Engineer: How does a nanobody hold a surface that mixes greasy methionine, phenylalanine and proline side chains with the polar backbone of strands and loops? The target is a biotin-dependent enzyme from Rikenellaceae, possibly just one domain of it.

The target sequence is: MSKKEELNPDYTTFIIDDTKYETIVPTKVSNRKAWERPNPNMITSFLPGTILELYVKEGDVVKAGDKLLLFEAMKMHTAITAPFDATVKAIKISTGDKVPKGELLIELK

The starting nanobody is: QVQLQESGGGLVQAGGSLRLSCAASGSIHGIYAMGWYRQAPGKQREFVAISIGDQTNYAGSVKGRFTISRDNAKNTVYLQMNSLEPEDTAVYYCNVPGGFGDYWGQGTQVTVSA

A model of the two together, with the target as the first chain:
Amino acid sequence: MSKKEELNPDYTTFIIDDTKYETIVPTKVSNRKAWERPNPNMITSFLPGTILELYVKEGDVVKAGDKLLLFEAMKMHTAITAPFDATVKAIKISTGDKVPKGELLIELK
Amino acid sequence: QVQLQESGGGLVQAGGSLRLSCAASGSIHGIYAMGWYRQAPGKQREFVAISIGDQTNYAGSVKGRFTISRDNAKNTVYLQMNSLEPEDTAVYYCNVPGGFGDYWGQGTQVTVSA
Repeated sequence: MSKKEELNPDYTTFIIDDTKYETIVPTKVSNRKAWERPNPNMITSFLPGTILELYVKEGDVVKAGDKLLLFEAMKMHTAITAPFDATVKAIKISTGDKVPKGELLIELK
Repeated sequence: QVQLQESGGGLVQAGGSLRLSCAASGSIHGIYAMGWYRQAPGKQREFVAISIGDQTNYAGSVKGRFTISRDNAKNTVYLQMNSLEPEDTAVYYCNVPGGFGDYWGQGTQVTVSA
């Protein structure tokens, strides 16, 4: 962890391109999960967003850097990629799904 | 874990410029977004700018004056702050959103004198 939170956590709302966004740093624990140890095989959403495209199927063999899916967050797009060579164990989402932050998208093995 | 190190804060006169930097280190795979937030005394932390992939977005109050840029090879984000106003005085925090929790820098103070 790079740094403990210096400020009391707070629920913060911001607007980008006329779309309202909510951060997950609330004053009370609203959508904040208890700290979990990162599991590198669990590919999760880094922000709330929408699954625009899937590039893989269950059972596919992927190499580090291969695109797994196209993700939209805050009206911006980025590919989520394989962190290492792996096999796609499970896909938990479908194209068009809207997901909260921290949602399991793809499990690797 | 990811560690964030901010730099570039300081005291500047109104109308002046500062450039903030934030370098990420540690377990840096999966950094898809890096951004800046700020908190003035007595106010809630507020969004300033974010870079996701090769795209950027800004809070309305800083658009046109601040520019976020990112060097993905170095996992470093920059905030060029021009035409600074006293209202920009705050502690500026680097942020990396993540599914297992966010990463935050320690903050760097920016003070804009009239």

Analyst: It has to cover the greasy patches without leaving buried polar groups unpaired. All the structures and effects we discuss are computed, and none has experimental confirmation. Numbering runs sequentially along each chain rather than by an antibody scheme, and each mutant is built on, and compared with, the best design so far.

Engineer: How would you characterise the impact of I52F, in the binder's CDR2, on the bound state?

Analyst: It is predicted to be destabilised. I52 rests against the target's F46, A73, M74, M76 and T78. Phenylalanine reaches L47 and H77 but leaves M74, and the binder shifts. A flat ring probably fits this patch less well than a compact, branched side chain, so I52 stays.

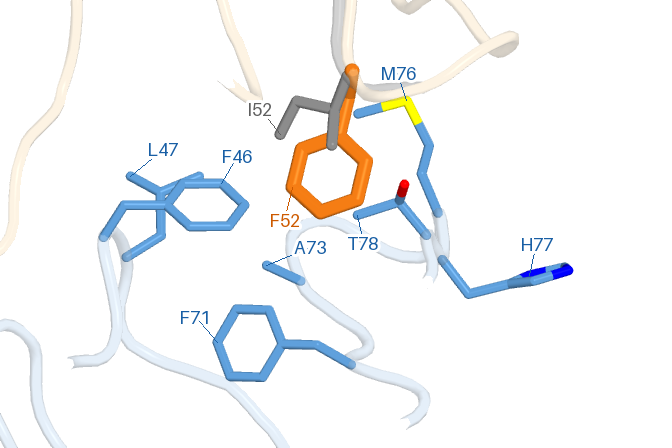
I52F beside the target's F46, M76 and T78, with the old side chain gray, the new one orange and target residues blue. In every panel, a dashed line is a polar contact in that particular model; the text follows the consensus of the predictions, so the two can differ.

Engineer: If F100Y went into CDR3, would the complex be more or less stable?

Analyst: About equally stable, by prediction. F100 lies against the target's P38, N39 and T44. In a shifted pose, tyrosine keeps P38 and hydrogen-bonds to the backbone of N39, but gives up T44. The new bond may only offset the lost packing. The starting design stands.

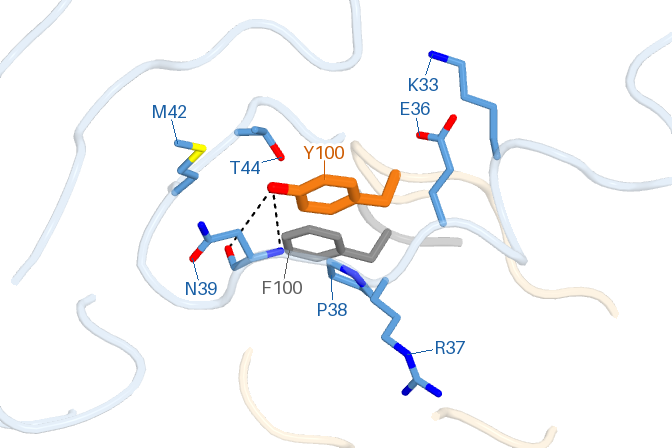
F100Y with the target's P38, N39, M42 and T44.

Engineer: Say we engineered I50L/D54E/G98N into the binder. Gain, loss, or no real change in binding?

Analyst: A predicted gain, making this the best design so far. In CDR2, I50 touches the target's M74, whereas leucine spans M74 and M76. Position 54 has no steady contact either way, and CDR3 position 98 still only grazes F46 and K101. As the pose adjusts, the binder's I52 leaves A73, while its N57 gains packing on M74 and a hydrogen bond to that residue's backbone. A better fit around the methionines is plausible, but no single edit can take the credit. All three carry forward.

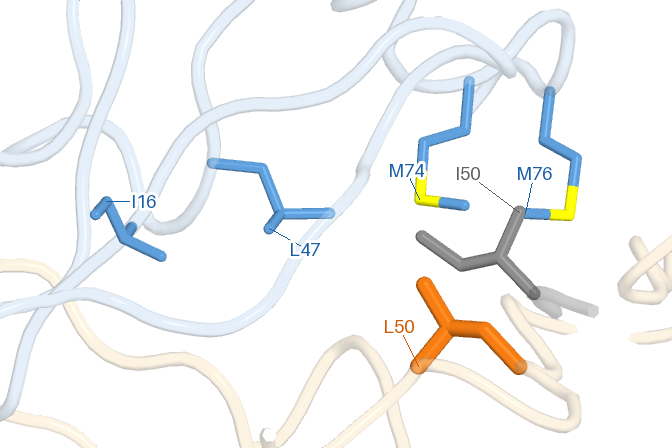
I50L with the target's I16, L47, M74 and M76.

Engineer: What does Y32F, in CDR1, do to the bound state?

Analyst: It strongly destabilises the modelled complex. Y32 sits against the target's F46, T78 and I80 and hydrogen-bonds to the backbone of T81. Phenylalanine still packs, now on F46, A79, I80 and T81, but has no hydroxyl to make that bond. The binder moves, and its N57 loses the bond to M74. The hydroxyl seems to hold the ring in register, and Y32 stays.

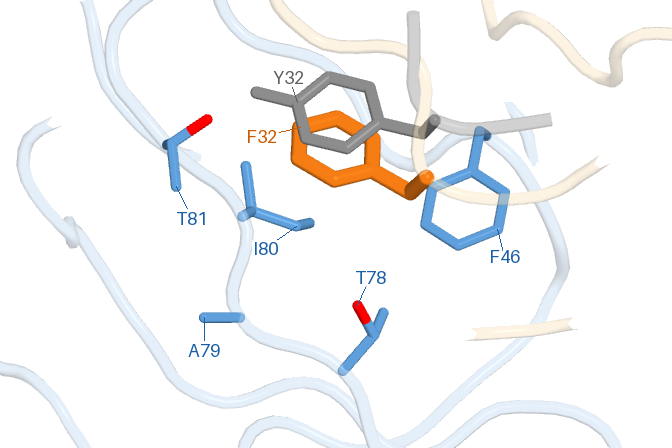
Y32F with the target's F46, T78, I80 and T81.

Engineer: With G101F in CDR3, is the complex more or less stable?

Analyst: It is expected to be much less stable. The binder's G101 has no steady target contact. Phenylalanine reaches the target's P38, but the binder's F100 loses that same proline, and N57 no longer packs on M74 in the altered pose. The new ring appears to displace its neighbour, so glycine stays.

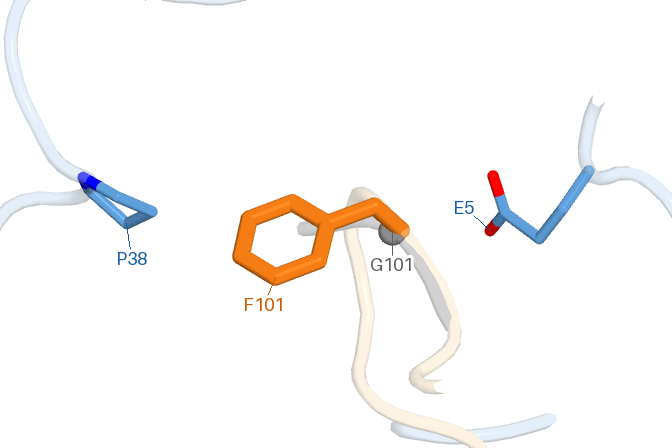
G101F near the target's E5 and P38, with the old binder laid onto the new pose.

Engineer: Take I52L/N98Y/F100L. Gain, loss, or no real change?

Analyst: A large predicted loss, and none of these is kept. L52 retains the target's F46, M76 and T78 and adds H77, while Y98 brushes F46 and K101 just as asparagine does. L100 abandons P38 and T44 for F14 and G102. The pose changes, and the binder's N57 stops packing on M74. Losing the ring at 100 is a reasonable suspect, though the edits are not separated.

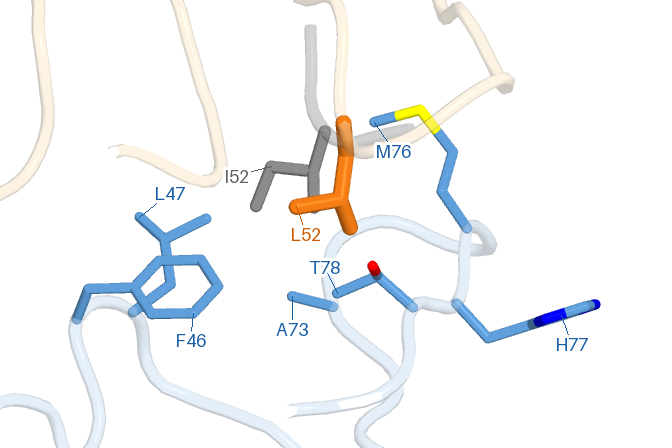
I52L with the target's F46, M76, H77 and T78.

Engineer: How does A33P/G99S/F100Y affect the bound state?

Analyst: It is predicted to be greatly destabilised, so the edits are dropped. Beforehand, A33 in CDR1 touches the target's F46, G99 skims T44, S45, F46 and G102, and F100 covers P38 and T44. The mutant has no reliable placement, so new contacts cannot explain the result. Proline restricts the backbone and serine removes glycine's freedom, and either might disturb the loops facing F46.

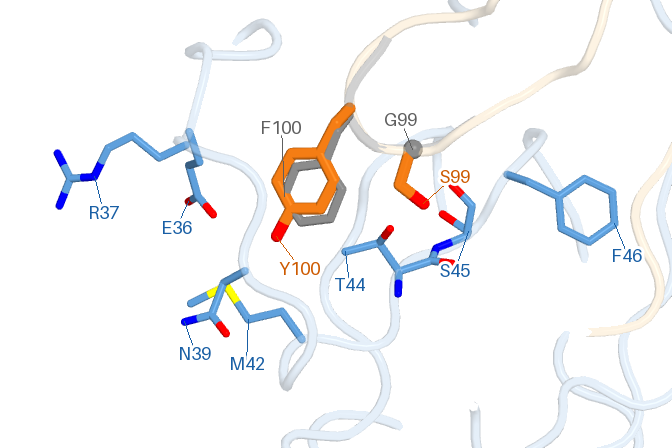
F100Y and G99S near the target's N39, T44, S45 and F46, with the mutant laid onto the earlier design's pose.

Engineer: And F100Y alone, now with I50L/D54E/G98N in place: more or less stable?

Analyst: About equally stable in the prediction. With a shift in pose, tyrosine keeps the target's P38 and T44, adds R37, and hydrogen-bonds to the backbones of N39 and M42. Those additions bring no clear benefit, perhaps because the hydroxyl and backbone must give up water to pair. F100 stays, but its tolerance of tyrosine points toward the other two edits in the preceding mutant.

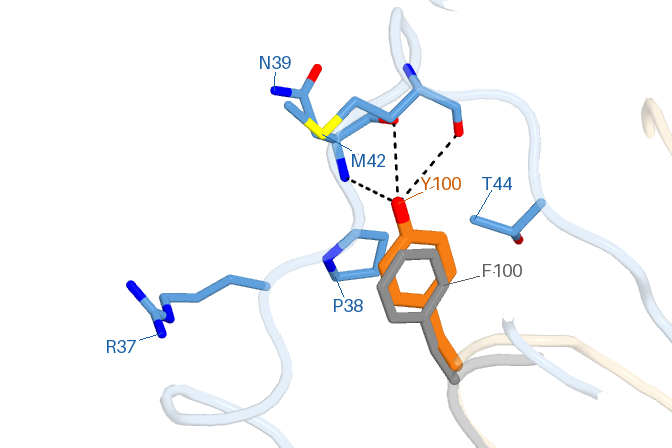
F100Y with the target's R37, P38, N39, M42 and T44, with the old binder laid onto the new pose.

Engineer: Say we put G99N into CDR3. Gain or loss?

Analyst: A large computed loss. Glycine lies lightly along the target's T44, S45, F46 and G102. Asparagine packs on T44, the binder shifts, and its F100 loses T44. There may be too little room for a side chain, or the loop may need a backbone shape that suits glycine. G99 stays.

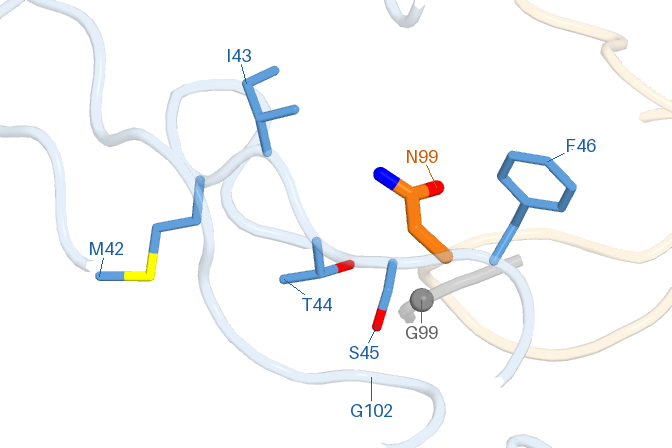
G99N with the target's T44, S45, F46 and G102.

Engineer: How would you characterise the impact of F100W?

Analyst: The bound state is predicted to be stabilised. Tryptophan keeps phenylalanine's contacts with the target's P38 and T44 and extends to N39 and M42. Its broader ring probably covers this patch more fully while leaving the pose intact. This becomes the best design so far.

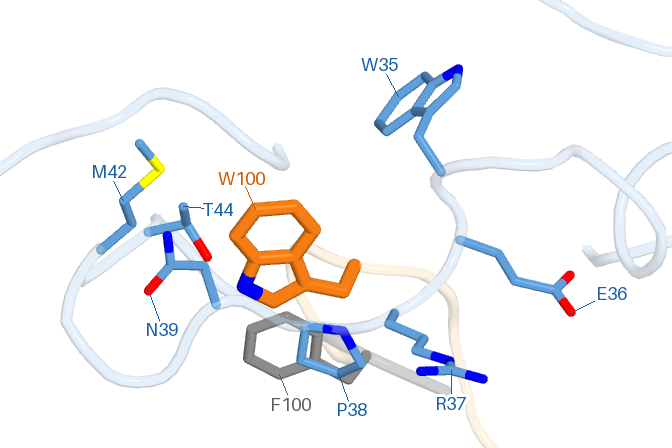
F100W with the target's P38, N39, M42 and T44.

Engineer: If G53N went into CDR2, would the complex be more or less stable?

Analyst: More stable, as modelled, and it carries forward in the best design so far. Glycine has no steady contact, and asparagine only brushes the target's T78. That hardly explains the gain, although asparagine might help settle the loop's shape.

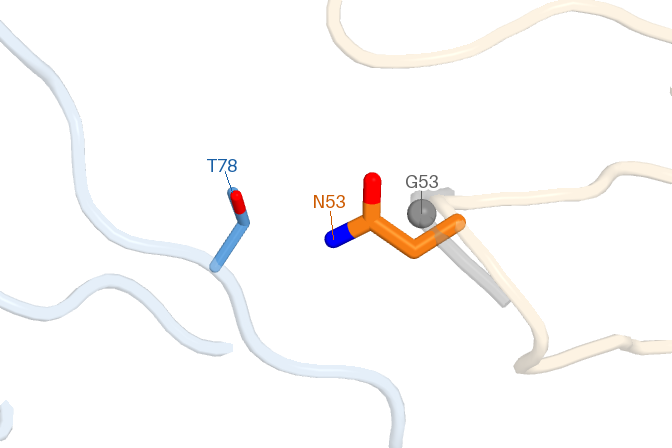
G53N beside the target's T78.

Engineer: What about Y32R: gain, loss, or no real change?

Analyst: A large predicted loss. Of tyrosine's target contacts, arginine keeps only F46, losing T78, I80 and the bond to the T81 backbone. The binder's N53 gains a hydrogen bond to T78 in the new pose, evidently without making up the difference. A flexible, charged chain seems a poor substitute for a rigid ring with a well-placed hydroxyl. Y32 stays.

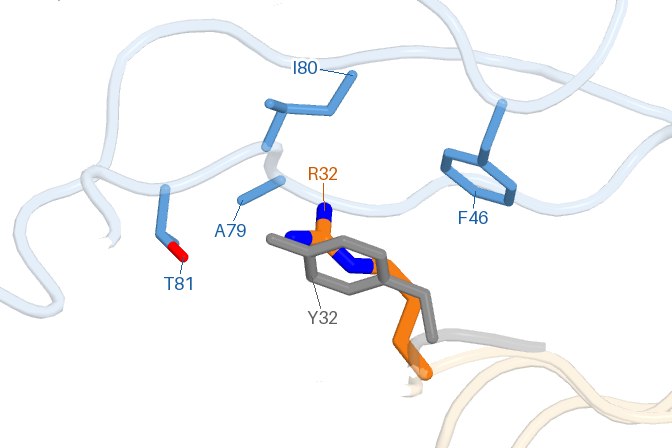
Y32R with the target's F46, I80 and T81, with the old binder laid onto the new pose.

Engineer: What does L50I/G99P/W100F do to the bound state?

Analyst: It is expected to destabilise it severely, so none of it carries forward. I50 still touches the target's M74 and M76. P99 presses on T44, S45 and F46, which glycine only skims. F100 keeps P38 and T44 but loses R37, N39 and M42, all of which tryptophan reaches in the best design so far. The binder moves, and its N57 loses its packing on both methionines. The smaller ring and the loss of glycine could both contribute, since replacing W100's ring with phenylalanine undoes a gain and G99N also fares badly.

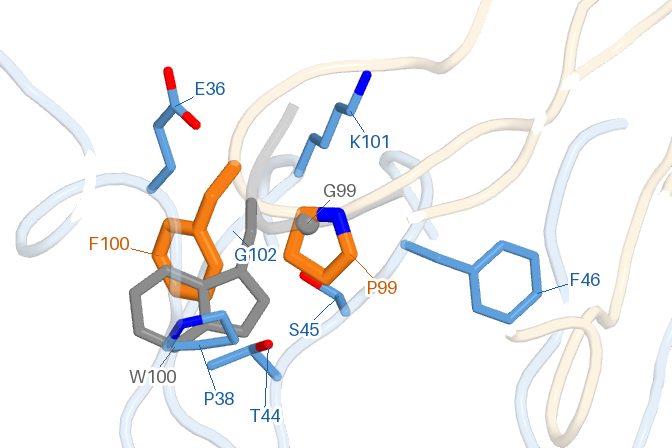
W100F and G99P with the target's P38, T44, S45 and F46, with the old binder laid onto the new pose.

Engineer: With Y32S, is the complex more or less stable?

Analyst: Much less stable, by prediction. Serine has a hydroxyl but is presumably too short to deliver it to the target's T81. It loses that bond along with T78 and I80, and scarcely reaches F46. The pose shifts, and the binder's N57 loses its packing on M74. Tyrosine is retained.

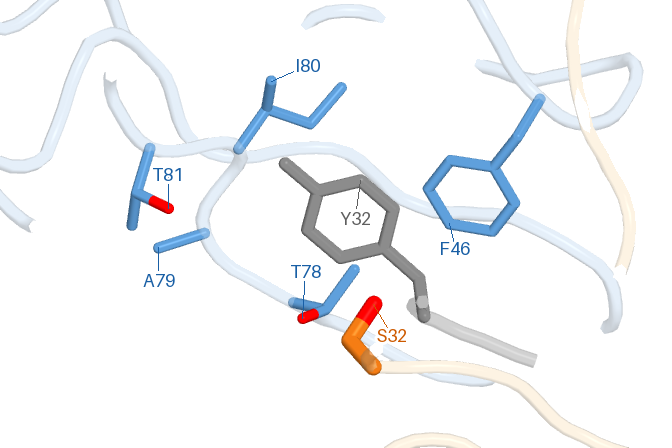
Y32S with the target's F46, T78, I80 and T81.

Engineer: Say we engineered N57I into CDR2. Gain, loss, or no real change?

Analyst: A large modelled loss. N57 lies against the target's M74 and M76 and hydrogen-bonds to the M74 backbone. The mutant cannot be placed with confidence, so its contacts are unknown. Isoleucine might look suited to methionines, but its side chain cannot make that bond, and its branching may crowd the site. N57 stays.

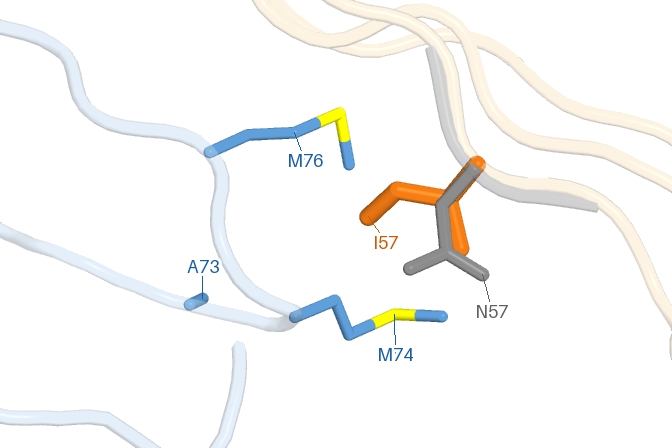
N57I near the target's A73, M74 and M76, with the mutant laid onto the earlier design's pose.

Engineer: How does Y32F affect the bound state now that W100 and N53 are present?

Analyst: The prediction is again strong destabilisation. The ring keeps the target's F46 and I80, but loses T78 and the bond to T81, and the pose shifts. The gains elsewhere do not appear to make the hydroxyl dispensable, so Y32 remains.

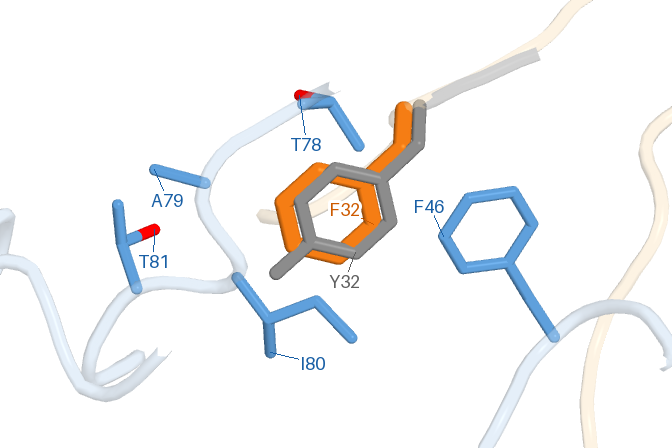
Y32F with the target's F46, T78, A79, I80 and T81.

Engineer: Which design comes out best overall?

Analyst: The one carrying I50L/G53N/D54E/G98N/F100W. It is predicted to bind far better than the start, with a confidently modelled interface.

Its sequence is: QVQLQESGGGLVQAGGSLRLSCAASGSIHGIYAMGWYRQAPGKQREFVALSINEQTNYAGSVKGRFTISRDNAKNTVYLQMNSLEPEDTAVYYCNVPNGWGDYWGQGTQVTVSA

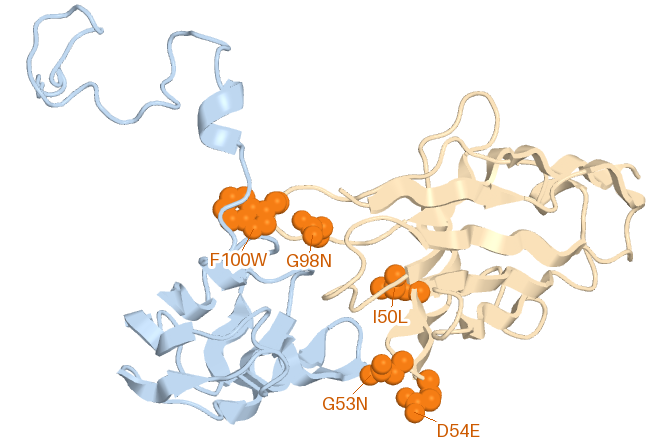
The final complex, with the target pale blue, the binder pale orange and side chains that differ from the start as orange spheres.

Engineer: So what does this target want from a binder?

Analyst: The predictions favor close packing, secured by hydrogen bonds to the target's backbone. Binder position 32 needs tyrosine, with its ring against F46, T78 and I80 and its hydroxyl at T81. Position 100 prefers a broad aromatic, with tryptophan the best of those tried across R37, P38, N39, M42 and T44. Around the target's M74 and M76, the favored design has aliphatic L50 and I52, plus N57 bonding to the M74 backbone. Asparagine at 53 helps for unclear reasons.

Other binder contacts persist without being tested individually: H29 on P83, A33 on F46, framework F47 on M74, Q55 bonding to the H77 backbone, P97 on F46 and L47, and D102 in a salt bridge with K101.

The predictions argue against replacing Y32, putting phenylalanine at 52 or isoleucine at 57, and adding bulk at the binder's G99 or G101. Here an extra contact seems to help only when it spares the ones around it.